Designing a minibinder for a Puccinia methyltransferase type 11 domain-containing protein

A helix-borne phenylalanine marks the site on this target, a methyltransferase type 11 domain-containing protein from Puccinia. All structures and effects described here come from computation, not from experiment.

Target sequence: MSENAQTREKSSSSVDMGQFGPAMAQMPTSEEKIEAPYPLDDAHMSEQLDFYKAATGIQDPEKLKAQIYEIRTEGCKAFPFPCVLFRHPFYQNVRNEIENKTATRKIFIDIGAGMGTDLRQIIYHGWNRNDVLAVEIAPEWKPLGYKLFRDSDRPIPYFIGNVLESKVLDTTTSAQGDVTQVDLHSLEDLNPLKGTARFITLNQLFHFFDEEGQRQLAKRCALLLSNDAGSTIFGMQVGGVQKGVESYHKTFVHSPQVARPYTVSTGPLLESEEDNEMT

Starting binder, 67 residues: MKRIDFTDEDELDDDVVEEPRDLAEDFIEALRSRSPDGIEVRLTNYLDDDGEPVGWPITIELRERRR

Predicted structure:
Amino acid sequence: MSENAQTREKSSSSVDMGQFGPAMAQMPTSEEKIEAPYPLDDAHMSEQLDFYKAATGIQDPEKLKAQIYEIRTEGCKAFPFPCVLFRHPFYQNVRNEIENKTATRKIFIDIGAGMGTDLRQIIYHGWNRNDVLAVEIAPEWKPLGYKLFRDSDRPIPYFIGNVLESKVLDTTTSAQGDVTQVDLHSLEDLNPLKGTARFITLNQLFHFFDEEGQRQLAKRCALLLSNDAGSTIFGMQVGGVQKGVESYHKTFVHSPQVARPYTVSTGPLLESEEDNEMT
Amino acid sequence: MKRIDFTDEDELDDDVVEEPRDLAEDFIEALRSRSPDGIEVRLTNYLDDDGEPVGWPITIELRERRR
Repeated sequence: MSENAQTREKSSSSVDMGQFGPAMAQMPTSEEKIEAPYPLDDAHMSEQLDFYKAATGIQDPEKLKAQIYEIRTEGCKAFPFPCVLFRHPFYQNVRNEIENKTATRKIFIDIGAGMGTDLRQIIYHGWNRNDVLAVEIAPEWKPLGYKLFRDSDRPIPYFIGNVLESKVLDTTTSAQGDVTQVDLHSLEDLNPLKGTARFITLNQLFHFFDEEGQRQLAKRCALLLSNDAGSTIFGMQVGGVQKGVESYHKTFVHSPQVARPYTVSTGPLLESEEDNEMT
Repeated sequence: MKRIDFTDEDELDDDVVEEPRDLAEDFIEALRSRSPDGIEVRLTNYLDDDGEPVGWPITIELRERRR
């Protein structure tokens, strides 16, 4: 019985655990904080030092390192979120799109954005700050990001909510949104963004959901994605090992390998013998 | 560059990359029911230099159908 207090009513009404998998239940609570942040000077941090200096305004490497570790320690005990997007093989296509600017407004959505580090990196590379959107269920990540990056006077758009809820995104219609006049800082739900997202990222997110939750998350991403050719959902996921925080952590720290693309085509009639290279 | 089409299930080790393939099918199904005529849905997973699936990066891209 958990609804007789304001805090307990918020807890019972704000979280639906029916679509989350066992890894979500294994996440440390804020009271179980762990003192084991990743080293600042590893390959990840060395490659990103210029970004962190620009995004935080902290130029002294030792003060910057201390700031990053303090905030990651405060947040990482619950959600260890290194900046991972720059290592994704598709990210060069994002860089190319930034360099080949067009007049059309393009929206970049990060679902499960945490502190918003990846979005700030995209902004650092040239994406318009008002054309990104951080979607995050846990509201505490937003102020931690502003503390880390010291940019509360230049906020990035956040939507605090659960993308799987029908009040957030209505899946019974695919009505096309029009972002020409949308202020991403003031969204009441995600329905104005249907069919408008140029890029959607989900990084290390799916393992928190059971199979039905994963299907529903994919459906919601598809509903948000623009139909324009080149529109893309991408991300770094936990795979190839058992799901869980331990497996995820060990898999993520393995040495890099050179990756080559392979594809699965979904065009239904393009692959038939009668429908060869002319279709 | 022609799309690299390693992509029958026979080319993937189900034990090694089963989760990324399952996620791909979820996205393909969601996009097929919404995608307009003239758009092809492509899933791209990645292989390392030894030909083994890299289970971490996933890309699902909409592309124009060839004419």

That phenylalanine, target F206, meets L23 and F27 of the binder's helix. Alongside, the binder's third strand forms backbone hydrogen bonds with the target strand from G230 to Q237.

1. How would you describe the impact of L31→K/E61→L on binding? Strongly negative, by prediction. In the starting design, helix residue L31 touches target A222, and third-strand E61 lies against target G230 and T232. The altered binder cannot be placed reliably, so neither replacement can be singled out. Both are dropped.

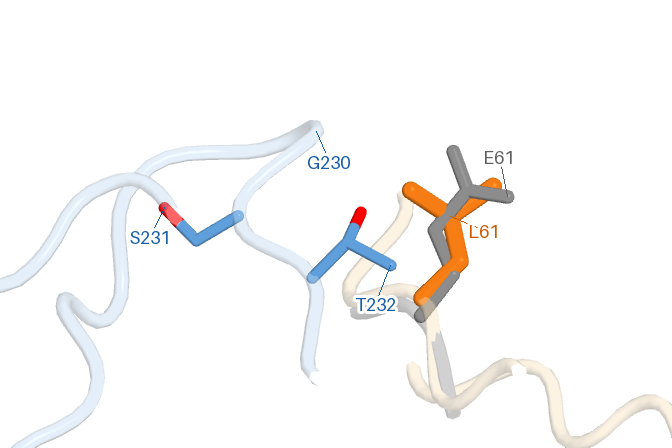
E61→L near target G230, S231 and T232, with the old side chain gray, the new one orange and target residues blue. Only one of the repeated predictions is pictured each time, with dashes for its possible hydrogen bonds; the text counts only contacts that most of the models share.

2. Does L62→I damage binding to the target? It does; predicted binding suffers. Third-strand L62 rests against target L225 and N227 and makes backbone hydrogen bonds with G230 and S231. Isoleucine keeps only the L225 contact, perhaps because branching closer to the backbone disturbs the pairing. The starting design stays.

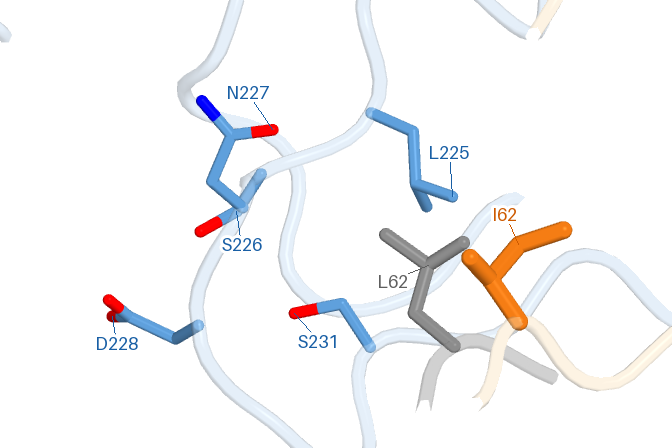
L62→I beside target L225, N227 and S231.

3. How would binding shift if the binder took on F27→L/I58→E? It is predicted to weaken greatly, and neither is kept. Helix residue F27 sits among target F206, A218, C221 and I233, while third-strand I58 touches target Q237 and bonds through its backbone to H88 and G235. No dependable placement emerges afterward. Leucine may underfill the nonpolar pocket, or glutamate may bury a charge.

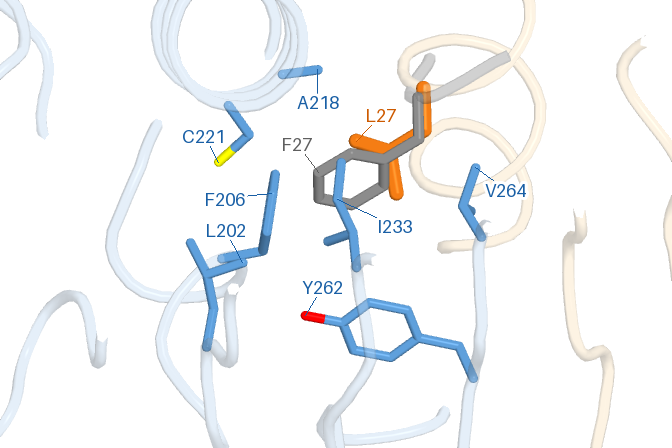
F27→L among target L202, F206, A218, C221 and I233.

4. What impact does P57→Y have on binding? A strongly positive one, by prediction. Third-strand P57 contacts target H88, P89 and M236; tyrosine keeps these and adds R87. The binder also resettles, bringing its F27 against target L202 and its A30 against target A218. The larger ring probably helps, as may the backbone NH that proline lacks. This becomes the best design so far.

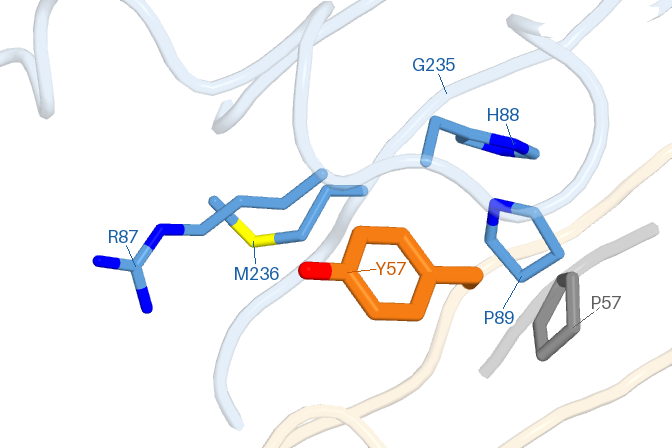
P57→Y beside target R87, H88, P89 and M236.

5. Does R3→Q harm binding? It doesn't; predicted binding is stable. Binder loop residue R3 touches target V264, whereas glutamine finds no lasting partner. That contact seems dispensable, but with no gain the replacement is left behind.

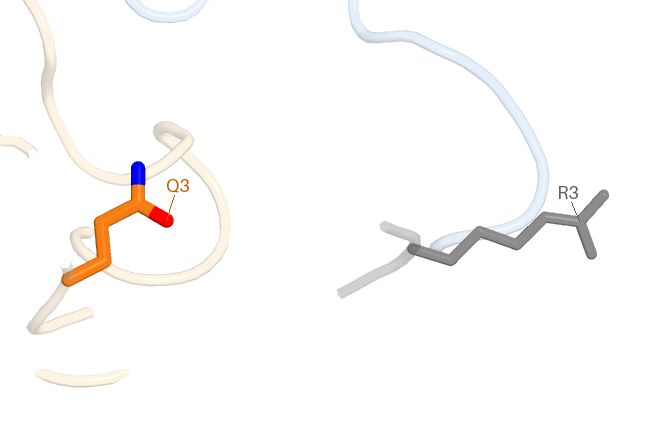
R3→Q, with the old binder overlaid on the new pose and no target residue close enough to draw.

6. How would binding shift with F6→I/E61→R? It is expected to hardly move, and neither is adopted. First-strand F6 touches target F252 and pairs with the V253 backbone, and isoleucine loses both. Arginine at binder position 61 retains target G230 and T232 and adds F90. The loss and gain may cancel, or both may be minor.

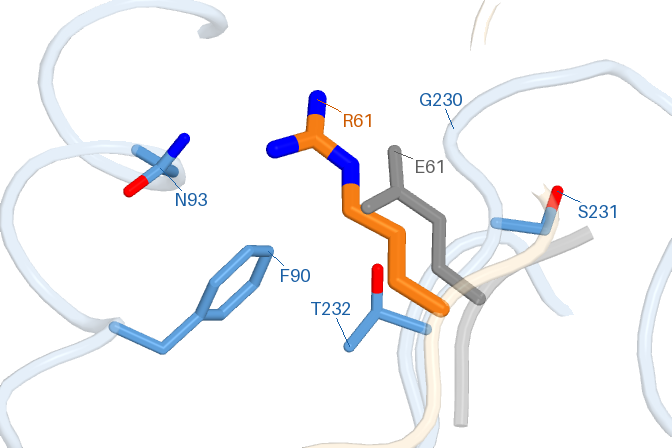
E61→R near target F90, G230 and T232.

7. How would you describe the impact of E19→L/N45→D? Negligible for predicted binding, so neither is kept. Helix position 19 trades target G240 for V241 and K243. Second-strand position 45 trades a hydrogen bond to target S247 for a salt bridge with R260. These look like exchanges of similar overall worth.

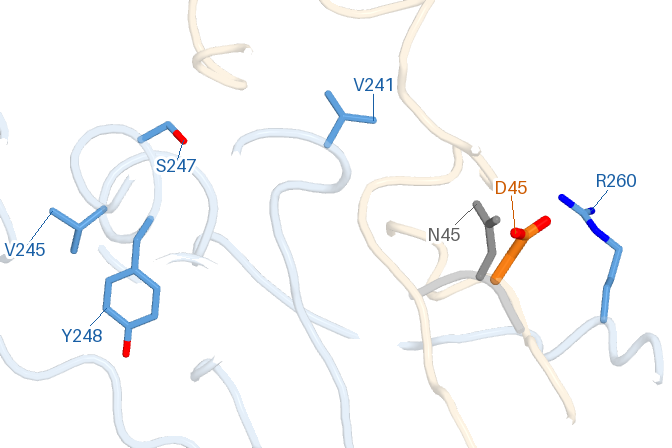
N45→D near target S247 and R260.

8. Does D8→I/D22→R damage binding? It doesn't; predicted binding improves. First-strand D8 touches target H254, while isoleucine has no steady partner. On the helix, D22 makes no consistent contact, but arginine forms a salt bridge with target E211 and a hydrogen bond to Q214. Facing a glutamate with a positive charge plausibly explains the gain, though neither replacement is tested alone. Both join Y57 in the best design so far.

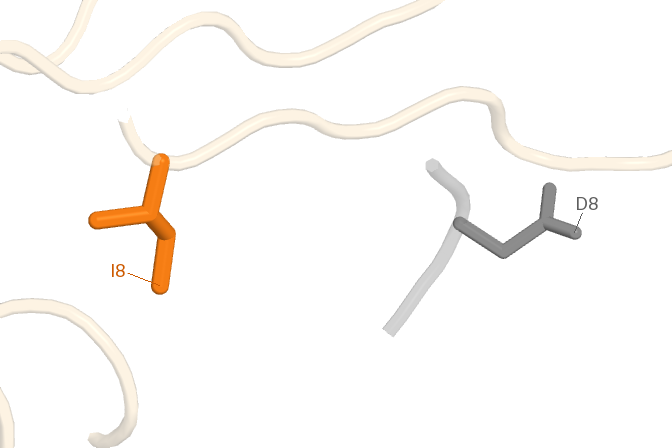
D8→I, with the old binder overlaid on the new pose and no target residue within drawing range.

9. How would binding shift if the binder took on E52→R/G55→A? It is predicted to weaken, and both are dropped. Binder loop position 52 has no steady contact either way. Third-strand G55 grazes target Q237, V238 and G239, and alanine also brushes M236. Binder Y46 loses its hold on target M236 and V238, suggesting that the added methyl crowds this spot.

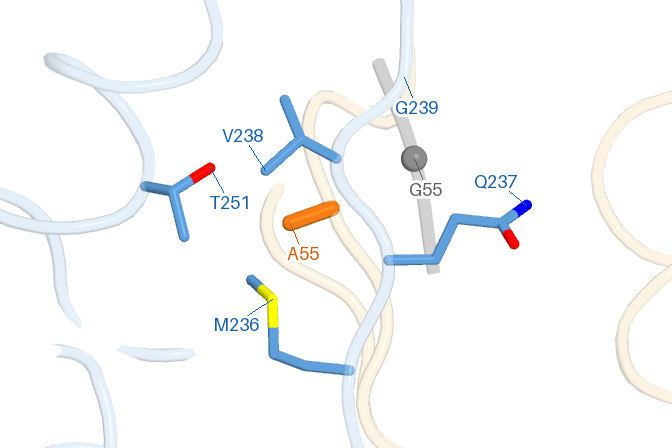
G55→A near target M236, Q237, V238 and G239, with the old binder overlaid.

10. What impact does G55→A/I60→V have on binding? A negative one, by prediction, so neither stays. Alanine again skims target M236 through G239, and now T251. On the same binder strand, valine keeps the backbone bond of I60 to target I233 but loses the packing against it. Alanine is a recurring suspect, although the shorter valine may also cost something.

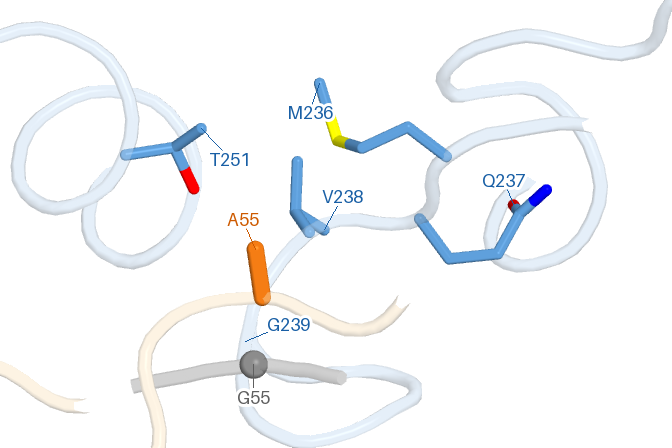
G55→A near target M236 through G239 and T251, with the old binder overlaid.

11. Does D37→L/E52→R hurt binding? It doesn't; computed binding holds steady. Both positions lie in binder loops. Leucine gains a contact with target D228 where aspartate has none, position 52 stays unengaged, and binder R34 loses its hydrogen bond to target N227. Neither is adopted, but the result hints that E52→R is the lesser problem in design 9.

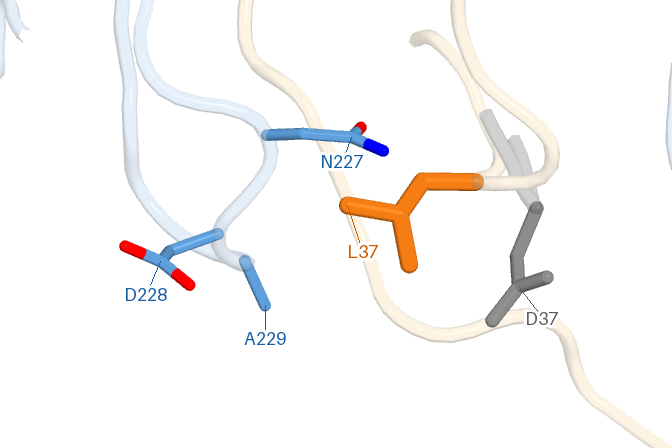
D37→L near target N227, D228 and A229, with the old binder overlaid.

12. How would binding respond to T59→I/I60→K? It is predicted to weaken sharply, and both are discarded. Third-strand T59 contacts target F90 and F234, and isoleucine keeps only F90. Lysine loses both the packing and the backbone bond of I60 with target I233, merely skimming L225, S231 and T232. A charge probably suits this nonpolar spot poorly, though either replacement could contribute.

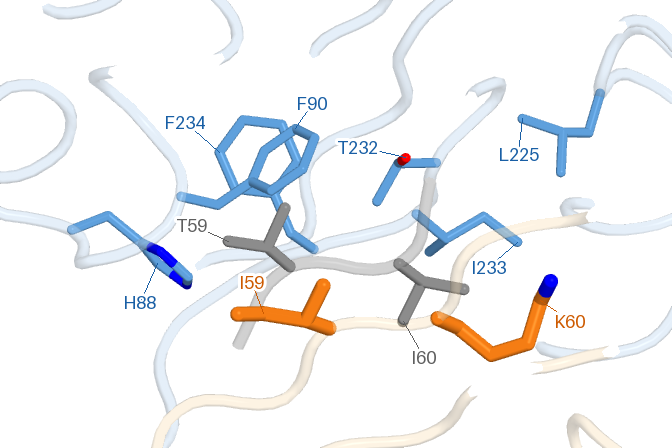
T59→I/I60→K near target F90, L225, T232, I233 and F234.

13. How would you describe the impact of L23→R/F27→R? Strongly negative for predicted binding, so neither is kept. Helix residue L23 lies against target F206 and Q214, and F27 fills the pocket lined by target L202, F206, A218, C221 and I233. Neither arginine holds a contact, and the binder sits differently altogether. This greasy surface probably cannot repay the cost of stripping water from the charges.

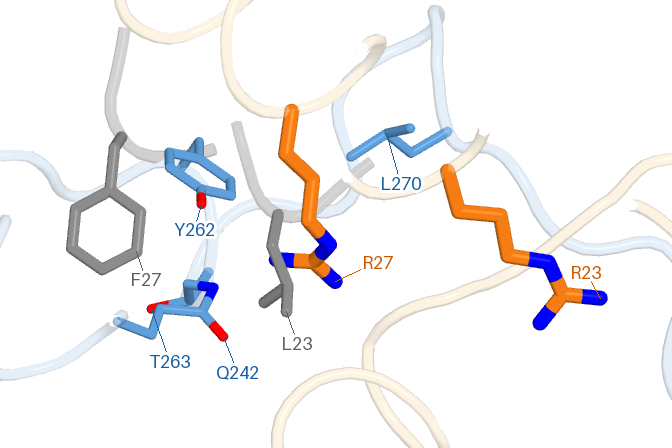
L23→R/F27→R with target Q242, Y262, T263 and L270, the old binder overlaid on the new pose.

14. Does R3→Q damage binding now that I8 and R22 are present? It doesn't; predicted binding is stable. Here neither arginine nor glutamine steadily engages the target from this loop, which fits a peripheral role. R3 stays.

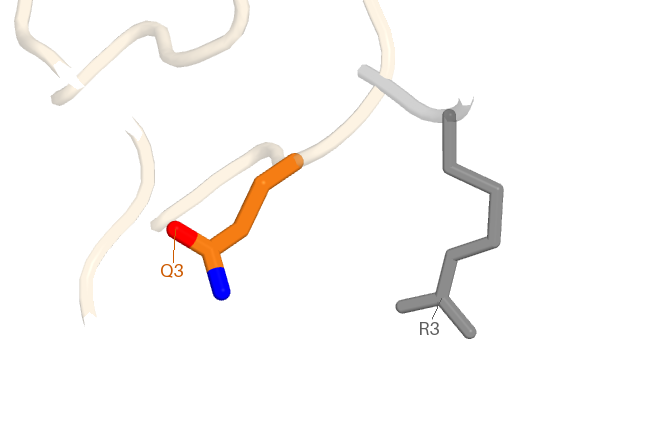
R3→Q, with the old binder overlaid and no target residue near enough to show.

15. How would binding shift with Y46→E? It is expected to weaken, so tyrosine stays. Second-strand Y46 leans on target M236 and V238. Glutamate swaps these for a salt bridge with target R87, while binder Y57 loses its hydrogen bond to the R87 backbone. The new charge pair apparently fails to cover those losses.

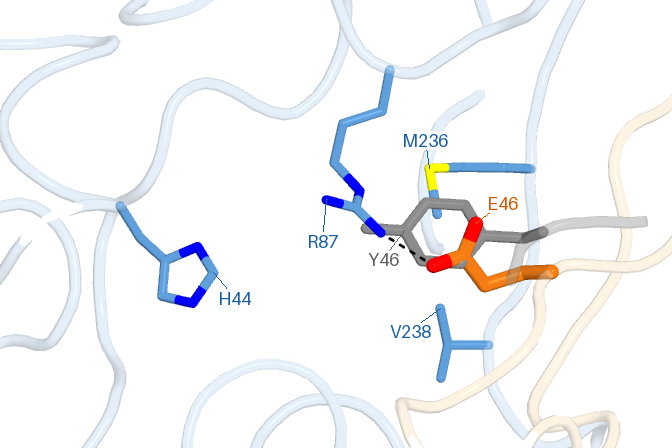
Y46→E near target R87, M236 and V238.

16. What impact does V54→Y have on binding? A negative one, by prediction, so valine stays. Third-strand V54 pairs with the backbone of target G239. Tyrosine preserves that bond and adds contacts with target V238, K250 and T251 as the binder shifts. The contacts do not explain the decline.

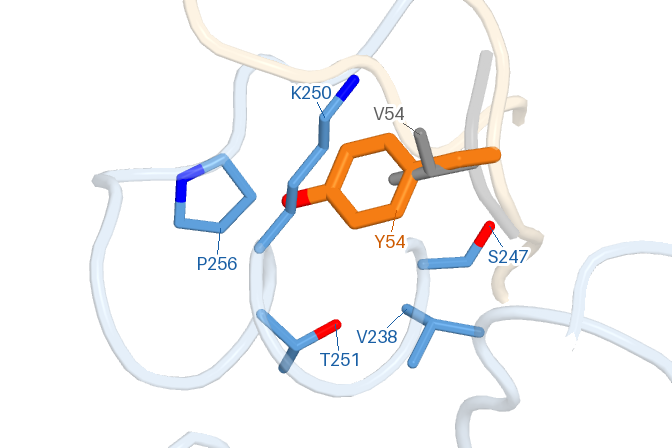
V54→Y near target V238, K250 and T251, with the old binder overlaid.

The best design overall is design 8, which carries D8→I/D22→R/P57→Y. Its interface is modelled with confidence, and it is predicted to bind far better than the starting binder.

Final sequence: MKRIDFTIEDELDDDVVEEPRRLAEDFIEALRSRSPDGIEVRLTNYLDDDGEPVGWYITIELRERRR

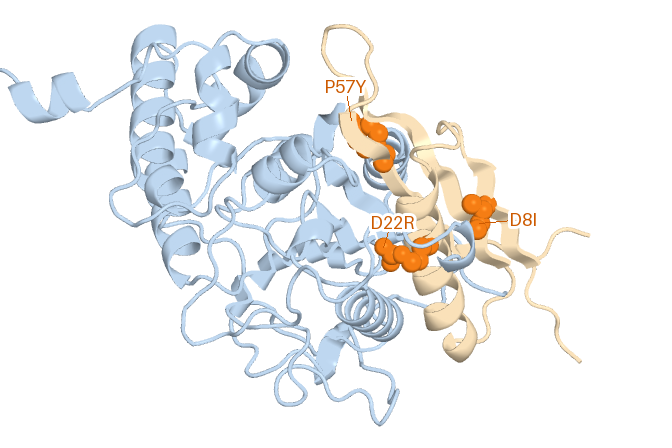
The final complex, with the target pale blue, the binder pale orange and the side chains from D8→I/D22→R/P57→Y as orange spheres.

The predictions favor a binder that pairs a strand with target G230 through G239 and lays a helix over the patch around target F206. Along the binder strand, they favor tyrosine over proline at 57, leucine over isoleucine at 62 and valine over tyrosine at 54. Paired replacements suggest also keeping tiny G55, T59 and nonpolar I60. On the neighboring strand, aromatic Y46 is preferred to glutamate.

On the binder helix, where the evidence also comes from pairs, they favor nonpolar L23, F27 and L31, with an arginine at 22 facing target E211. Binder positions 3, 6, 19, 37 and 45 appear tolerant of the replacements tried. The predictions argue against putting charges on the nonpolar face, disturbing the strand pairing, or assuming that added contacts make a better binder.